The target is a bacterial CMP/dCMP-type deaminase domain-containing protein.

Target sequence: MEKMSLKKIAAGLAKPTLLNDFISYGDVAAVIETVDGNIYTGISIDTACSLGHCAEHSAVSEMLKHGEYRILTMVAVDSHGNAVPPCGRCRELISQLSAENRKTTIEVSNGVFKTLEELMPFDWKRDSDRKW

Starting nanobody, numbered sequentially along its chain: EVKLVESGGGLVQPGGSLRLSCAASGFTISDYASAWYRQTPGKQRDLVADIGVNGFADYGDSVKGRFTISRDNTKNTVYLQMNSLKPEDTAVYYCTAVRVNTPYIKGREESWGQGTQVTVSS

Backbone model:
Amino acid sequence: MEKMSLKKIAAGLAKPTLLNDFISYGDVAAVIETVDGNIYTGISIDTACSLGHCAEHSAVSEMLKHGEYRILTMVAVDSHGNAVPPCGRCRELISQLSAENRKTTIEVSNGVFKTLEELMPFDWKRDSDRKW
Amino acid sequence: EVKLVESGGGLVQPGGSLRLSCAASGFTISDYASAWYRQTPGKQRDLVADIGVNGFADYGDSVKGRFTISRDNTKNTVYLQMNSLKPEDTAVYYCTAVRVNTPYIKGREESWGQGTQVTVSS
Repeated sequence: MEKMSLKKIAAGLAKPTLLNDFISYGDVAAVIETVDGNIYTGISIDTACSLGHCAEHSAVSEMLKHGEYRILTMVAVDSHGNAVPPCGRCRELISQLSAENRKTTIEVSNGVFKTLEELMPFDWKRDSDRKW
Repeated sequence: EVKLVESGGGLVQPGGSLRLSCAASGFTISDYASAWYRQTPGKQRDLVADIGVNGFADYGDSVKGRFTISRDNTKNTVYLQMNSLKPEDTAVYYCTAVRVNTPYIKGREESWGQGTQVTVSS
């Protein structure tokens, strides 16, 4: 059985908007589906002085407000609705939320799916004294 | 008060055509990603076609080239044009809509209609 893709849900959320000479937002949108089936969305913010953040951070913040941290699948899309891979900071963020997120399925380009552990093959946290 | 009503099903011979309609009330369909699913009794629902807010459509492999999903925002309605129908297309067809411009969606599929029966009889 197939469901409507997260990319289809995310399409149209990335609406690049210039707020002023310092800030633009919406070049990328992210959609996260949790293990409980709930969906969280976010958009990117790009700024002067590197104060912005990726769309994935925005979606994670909303998810955490609802007490969820285990992610089944996720995608980020550009303004054309095409899947883009998460940056290294976003991969690290998702990996720290829960050890279970090693199995999170991420659409990294149109029709191409990878687990988070495939994207982080040498995860420093597995040899760390810190615990999930 | 969000409501989807499917119509247009019926009995048709193999090779025939039907157009299904999914009329939305209580919300604006243009703000939603929409899809058609079909289900045979006792089986899971299968995705037939979907259409995003920006009009891009995708289709299941078994219907690609035969079915066309479309949306008429002025009538607040999503359509499924089904051509070259086969007995295997016999099912109850359901329309769905998922709101996309929101920070949070409880559950993955937000709204469903009651379904419309399509029967392709040889």

Nothing here has been measured: all structures and effects on binding are computed predictions.

## Val53Ile and Arg108Tyr

According to the prediction, the Val53Ile/Arg108Tyr mutant binds far worse than the starting nanobody, which serves as the template until a mutant betters it. In the template, Val53 of CDR2 only grazes target Ala11. Arg108 of CDR3 forms a salt bridge with target Glu33, hydrogen-bonds to the backbone of Met4 and lies against Lys3. The mutant cannot be placed reliably on the target. Loss of the arginine's bonds is a plausible cause, but this pair does not separate the two substitutions.

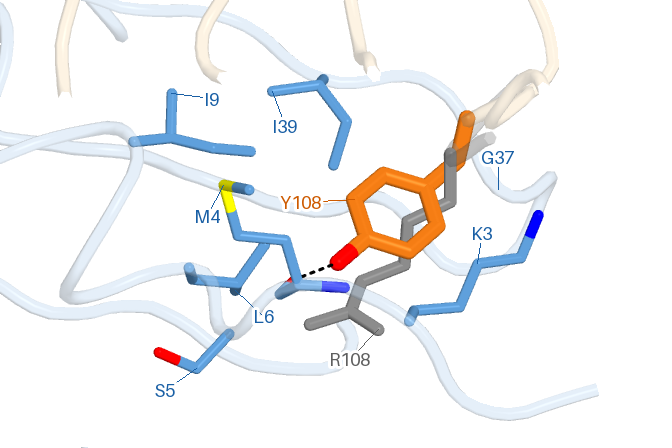
Arg108Tyr, with the old side chain in gray, the new one in orange and target residues, including Lys3, Met4 and Ile39, in blue. Dashes in these pictures mark polar contacts in a single prediction; the text goes by what most predictions agree on, which may be fewer bonds.

## Asn54Phe

Asn54Phe in the binder is predicted to weaken binding greatly. Asn54, in CDR2, brushes Ala11 and Gly12 in a target loop, and with phenylalanine no dependable binding mode emerges. A large aromatic ring may be hard to accommodate so near the loop's backbone.

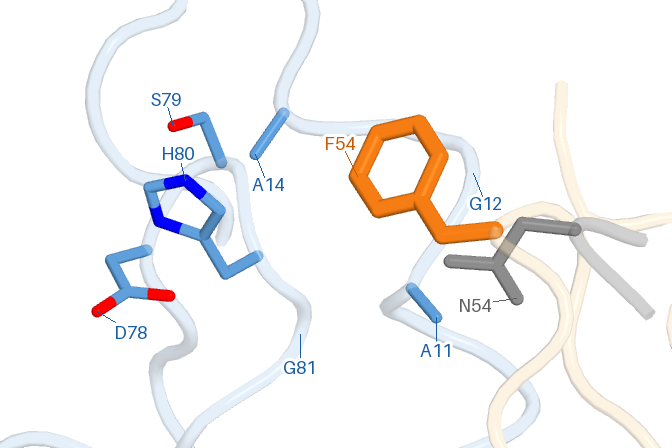
Asn54Phe near target Ala11, Gly12 and His80.

## Ala35Met

The expected effect of Ala35Met on affinity is strongly detrimental. Ala35 of CDR1 makes marginal contact with target Met4, and the mutant has no well-defined docking position. The space beside Met4 probably cannot hold a second long side chain.

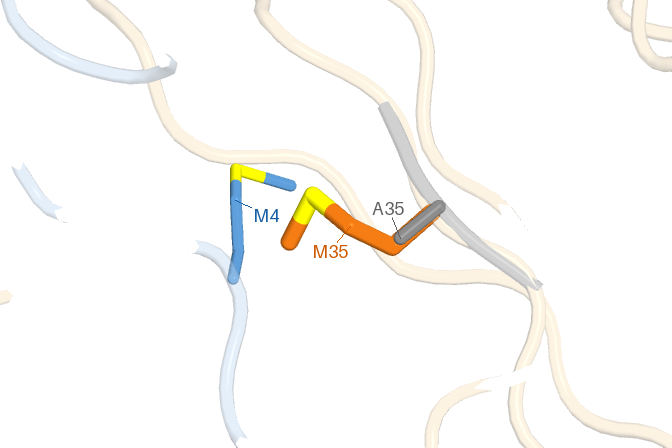
Ala35Met beside target Met4, with the mutant overlaid on the template's pose.

## Phe56His

By the model's reckoning, the Phe56His mutant is about as good a binder as the template, which is retained. Either residue at this CDR2 position hydrogen-bonds to target Lys8 through its own backbone. That bond needs no particular side chain, which may explain why a smaller, more polar ring is tolerated.

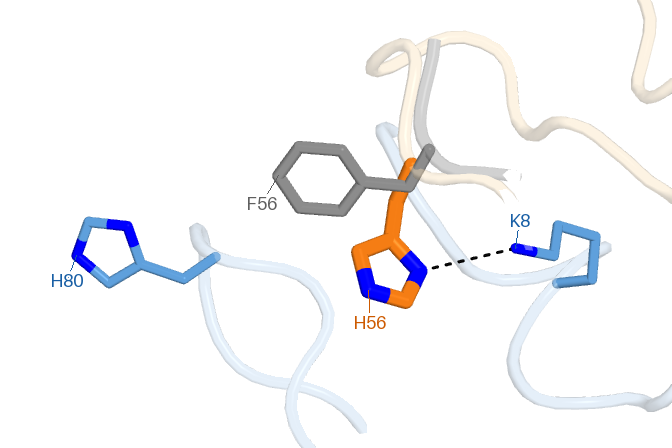
Phe56His with target Lys8 and His80.

## Gly52Ala and Val53Ile

Gly52Ala with Val53Ile amounts to a large predicted improvement. In the template, these CDR2 residues only skim target Lys8 and Ala11, respectively. Now Ala52 rests against Lys8 and Ile53 against Gly12, and the binder's unchanged Asn54 also settles onto Gly12.

Each substitution adds a single carbon, apparently enough between them to close a loose seam. Alanine also restricts the backbone more than glycine does and may steady the loop. Neither can be credited alone, and both pass into the new template.

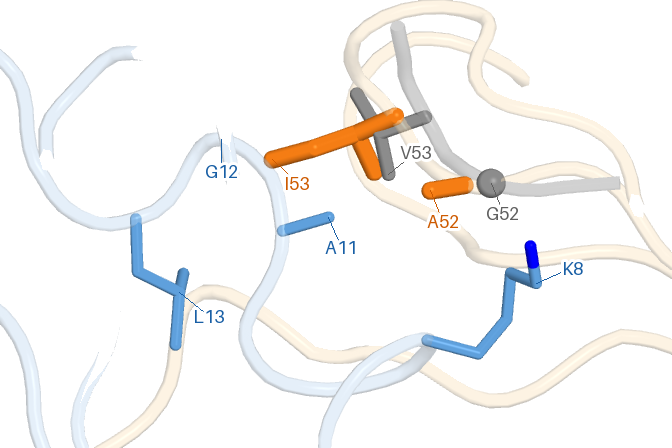
Gly52Ala and Val53Ile with target Lys8, Ala11, Gly12 and Leu13.

## Phe56Tyr and Val100Ile

The prediction has the Phe56Tyr/Val100Ile mutant binding far worse than the template. Tyr56 keeps the backbone hydrogen bond to target Lys8, and Ile100 of CDR3 leans on target Ile9 as valine does. Farther along CDR3, a main-chain hydrogen bond between Arg108 and target Gly37 is lost. Added bulk may shift the loop, but the contacts do not account well for so large a decline.

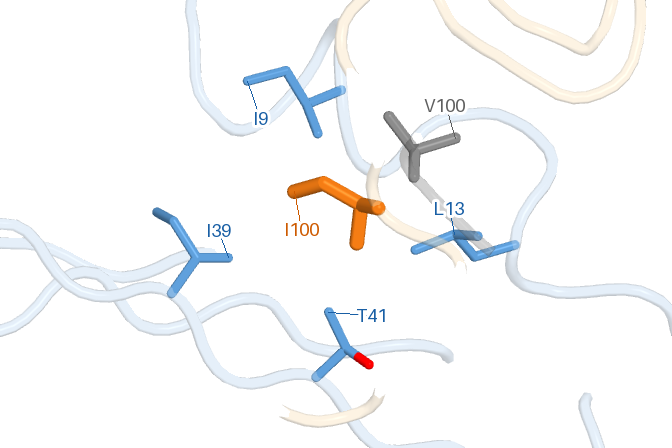
Val100Ile among target Ile9, Leu13, Ile39 and Thr41.

## Ile53Val and Lys106Leu

Together, Ile53Val and Lys106Leu sharply weaken the modelled binding. The first shortens the side chain that covers target Gly12. The second removes a charge from a CDR3 position in only glancing contact with target Asn38. No trustworthy complex results, so the responsibility cannot be divided. Valine at 53 does permit docking in the starting nanobody, which casts some suspicion on Leu106 or on the combination.

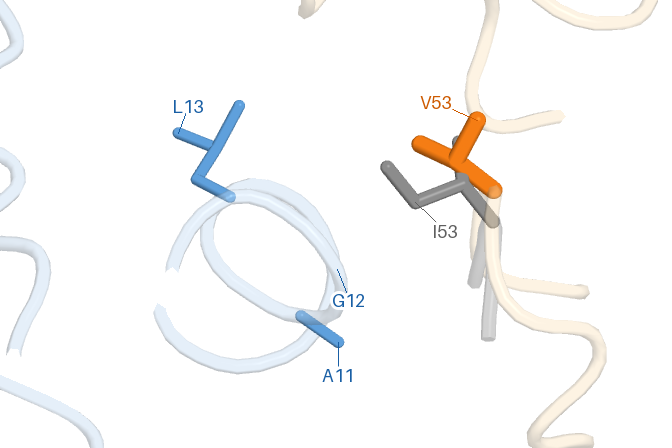
Ile53Val beside target Ala11, Gly12 and Leu13.

## Asp58Gln and Thr102His

The computed effect of Asp58Gln with Thr102His on affinity is severely detrimental. In the template, framework Asp58 joins the binder's Asp50 in salt bridges to target Lys8, while the backbone of Thr102 in CDR3 hydrogen-bonds to target Thr41. The mutant's position on the target is unresolved. Neutral glutamine cannot maintain an ion pair, and histidine may crowd the close approach of CDR3; either could explain the result.

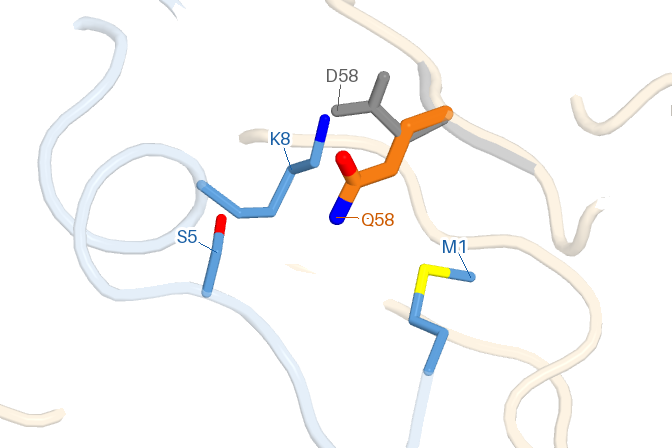
Asp58Gln near target Met1, Ser5 and Lys8, with the mutant overlaid on the template's pose.

## Gly107Gln

The model rates the Gly107Gln mutant a stronger binder than the template. Gly107 of CDR3 offers only a backbone hydrogen bond to target Asn38. Glutamine preserves it, bonds to the backbone of target Asp36 and makes a main-chain hydrogen bond with Gly37. Elsewhere, binder Phe56 comes to rest on target His80. A long, neutral amide seems well suited to reaching the target's backbone here. Gln107 joins the template.

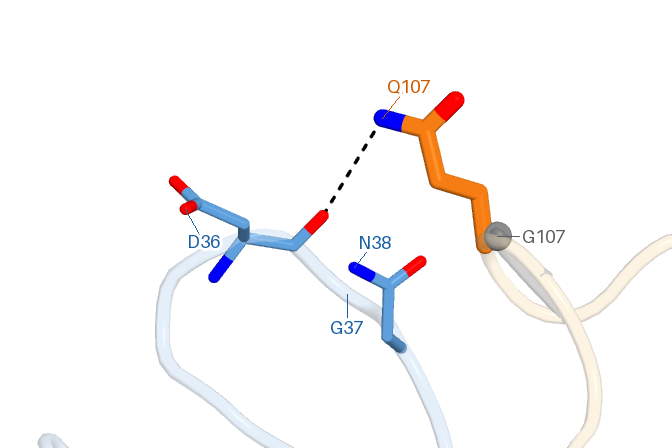
Gly107Gln with target Asp36, Gly37 and Asn38.

## Val98Leu

In sum, Val98Leu is a predicted improvement. Val98 of CDR3 has no lasting contact with the target, whereas leucine reaches both Met4 and Ile9. The binder's Asn101 also gains contact with target Leu13. The longer aliphatic side chain probably fills a hydrophobic gap that valine leaves open. Leu98 is carried forward.

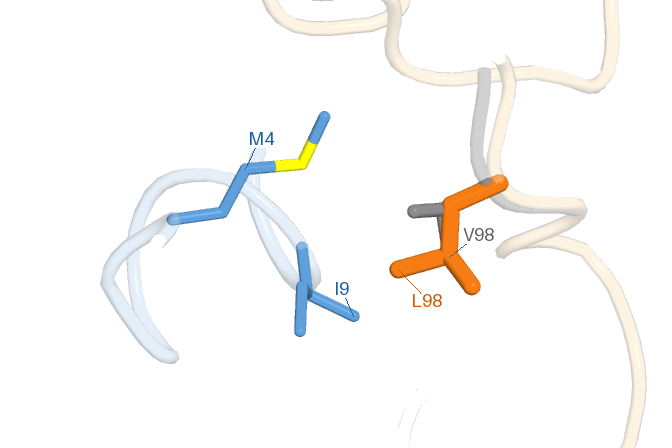
Val98Leu with target Met4 and Ile9.

## Ile105Phe

According to the prediction, the Ile105Phe mutant binds much less well than the template. Ile105 of CDR3 engages Ile39, on a target strand, through both a main-chain hydrogen bond and nonpolar contact. With phenylalanine, the model finds no convincing arrangement. The rigid ring may fit poorly where the two backbones must stay within bonding distance.

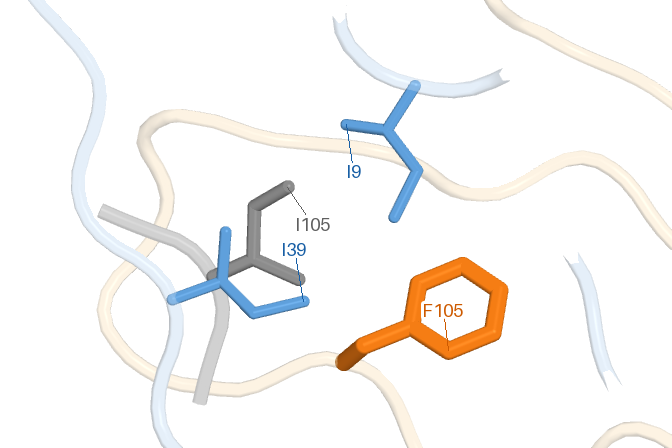
Ile105Phe near target Ile9 and Ile39, with the mutant overlaid on the template's pose.

## Arg108Glu

Arg108Glu in the binder is expected to weaken binding. Arg108 lies close to target Lys3, so reversing its charge removes a possible repulsion. Yet glutamate holds no persistent contact, giving up the salt bridge to target Glu33, the hydrogen bond to Met4 and the packing against Lys3 and Ile39. Binder Gln107 also loses its bond to target Asp36.

New contacts from binder Ala35 to target Met4 and from binder Tyr37 to target Lys3 do not compensate. The arginine's interactions appear to outweigh the cost of a like-charged neighbour.

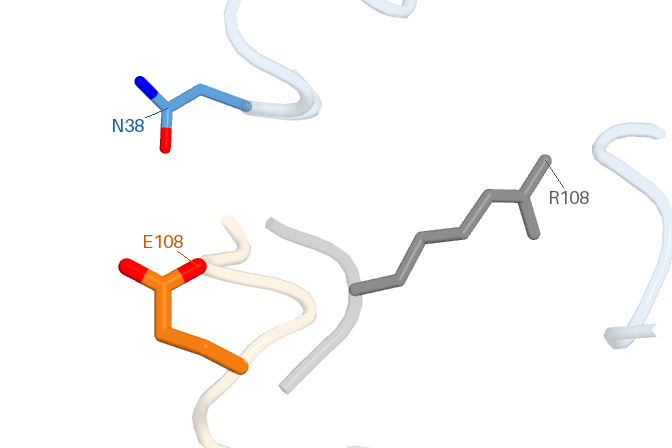
Arg108Glu near target Asn38, with the template overlaid on the mutant's pose.

## Asn101Lys

The predicted effect of Asn101Lys on affinity is detrimental. Asn101 of CDR3 sits against target Leu13, which lysine scarcely contacts. A compact, neutral side chain probably suits this nonpolar neighbour better than a long one whose charge favors water.

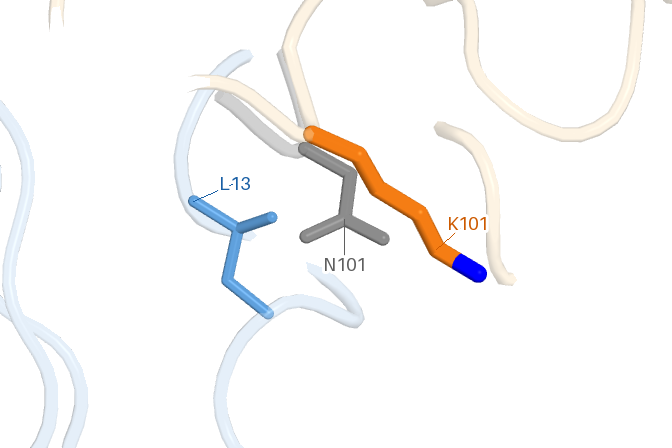
Asn101Lys beside target Leu13.

## Arg108Tyr

By the model's reckoning, Arg108Tyr alone gives a far weaker binder than the template. Tyrosine retains none of the arginine's contacts and finds no stable replacement. Binder Ala35 and Tyr37 again meet target Met4 and Lys3, but binder Leu47 parts from Lys3, and Gln107 from target Asp36.

Since both an aromatic and an acidic replacement fare worse, the likely common cause is the loss of arginine's reach and positively charged, hydrogen-bonding tip. This substitution may also suffice to explain the first mutant's result.

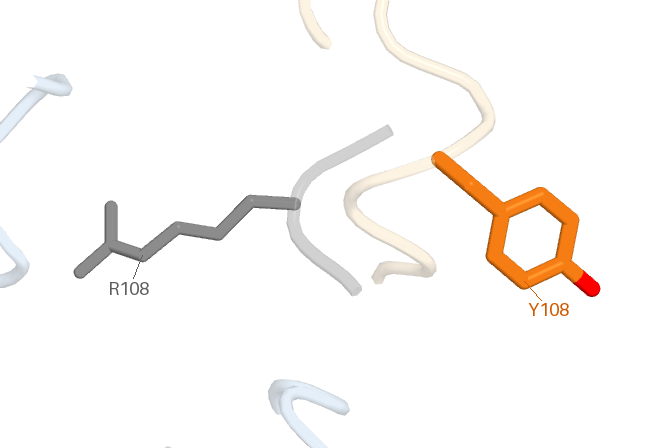
Arg108Tyr, with the template overlaid on the mutant's pose.

## Ile105Thr

Ile105Thr amounts to a large predicted setback. Threonine keeps isoleucine's branched shape but offers target Ile39 a smaller, more polar surface, and the mutant has no reliably defined complex. Taken with Ile105Phe, this suggests that the position needs both aliphatic character and a closely matched size.

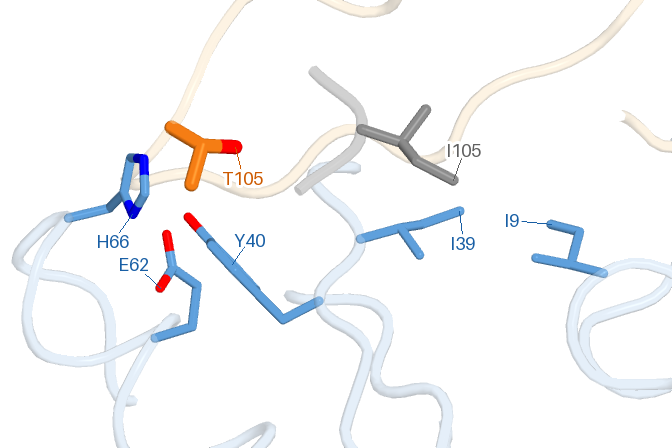
Ile105Thr near target Ile9, Ile39 and Tyr40, with the mutant overlaid on the template's pose.

## What the target favors

The best design in the series carries Gly52Ala, Val53Ile, Val98Leu and Gly107Gln. It is predicted to bind far better than the starting nanobody, through a well-defined interface.

Final sequence: EVKLVESGGGLVQPGGSLRLSCAASGFTISDYASAWYRQTPGKQRDLVADIAINGFADYGDSVKGRFTISRDNTKNTVYLQMNSLKPEDTAVYYCTALRVNTPYIKQREESWGQGTQVTVSS

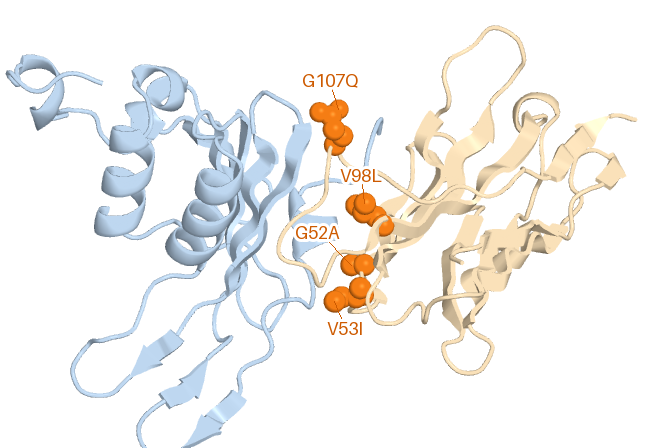
The final complex, with the target in pale blue, the binder in pale orange and the side chains that differ from the start as orange spheres.

Around the target's N-terminal segment, the predictions favor paired charges and snug aliphatic packing. Binder Asp50 and Asp58 pair with target Lys8, while Ala52, Ile53 and Asn54 fit against Lys8, Ala11 and Gly12. Binder Ala33, Leu98 and Val100 cover target Met4 and Ile9, and neutral Asn101 meets target Leu13. Binder position 56 accepts histidine as well as phenylalanine.

Along target residues 33 to 41, they favor a CDR3 that pairs its backbone with the strand through Pro103 and Ile105 and lays Tyr104 against Asn38, Tyr40 and nearby His66. The preferred side chains are a medium-sized aliphatic one at 105, glutamine at 107 to reach the target backbone, and arginine at 108 to pair with target Glu33.

The predictions disfavor bulk at binder positions 35 and 54, lysine at 101, an aromatic or small polar residue at 105, and loss of Arg108. The expected gains come from modest extensions where the fit is loose, with the existing salt bridges and backbone pairing left intact.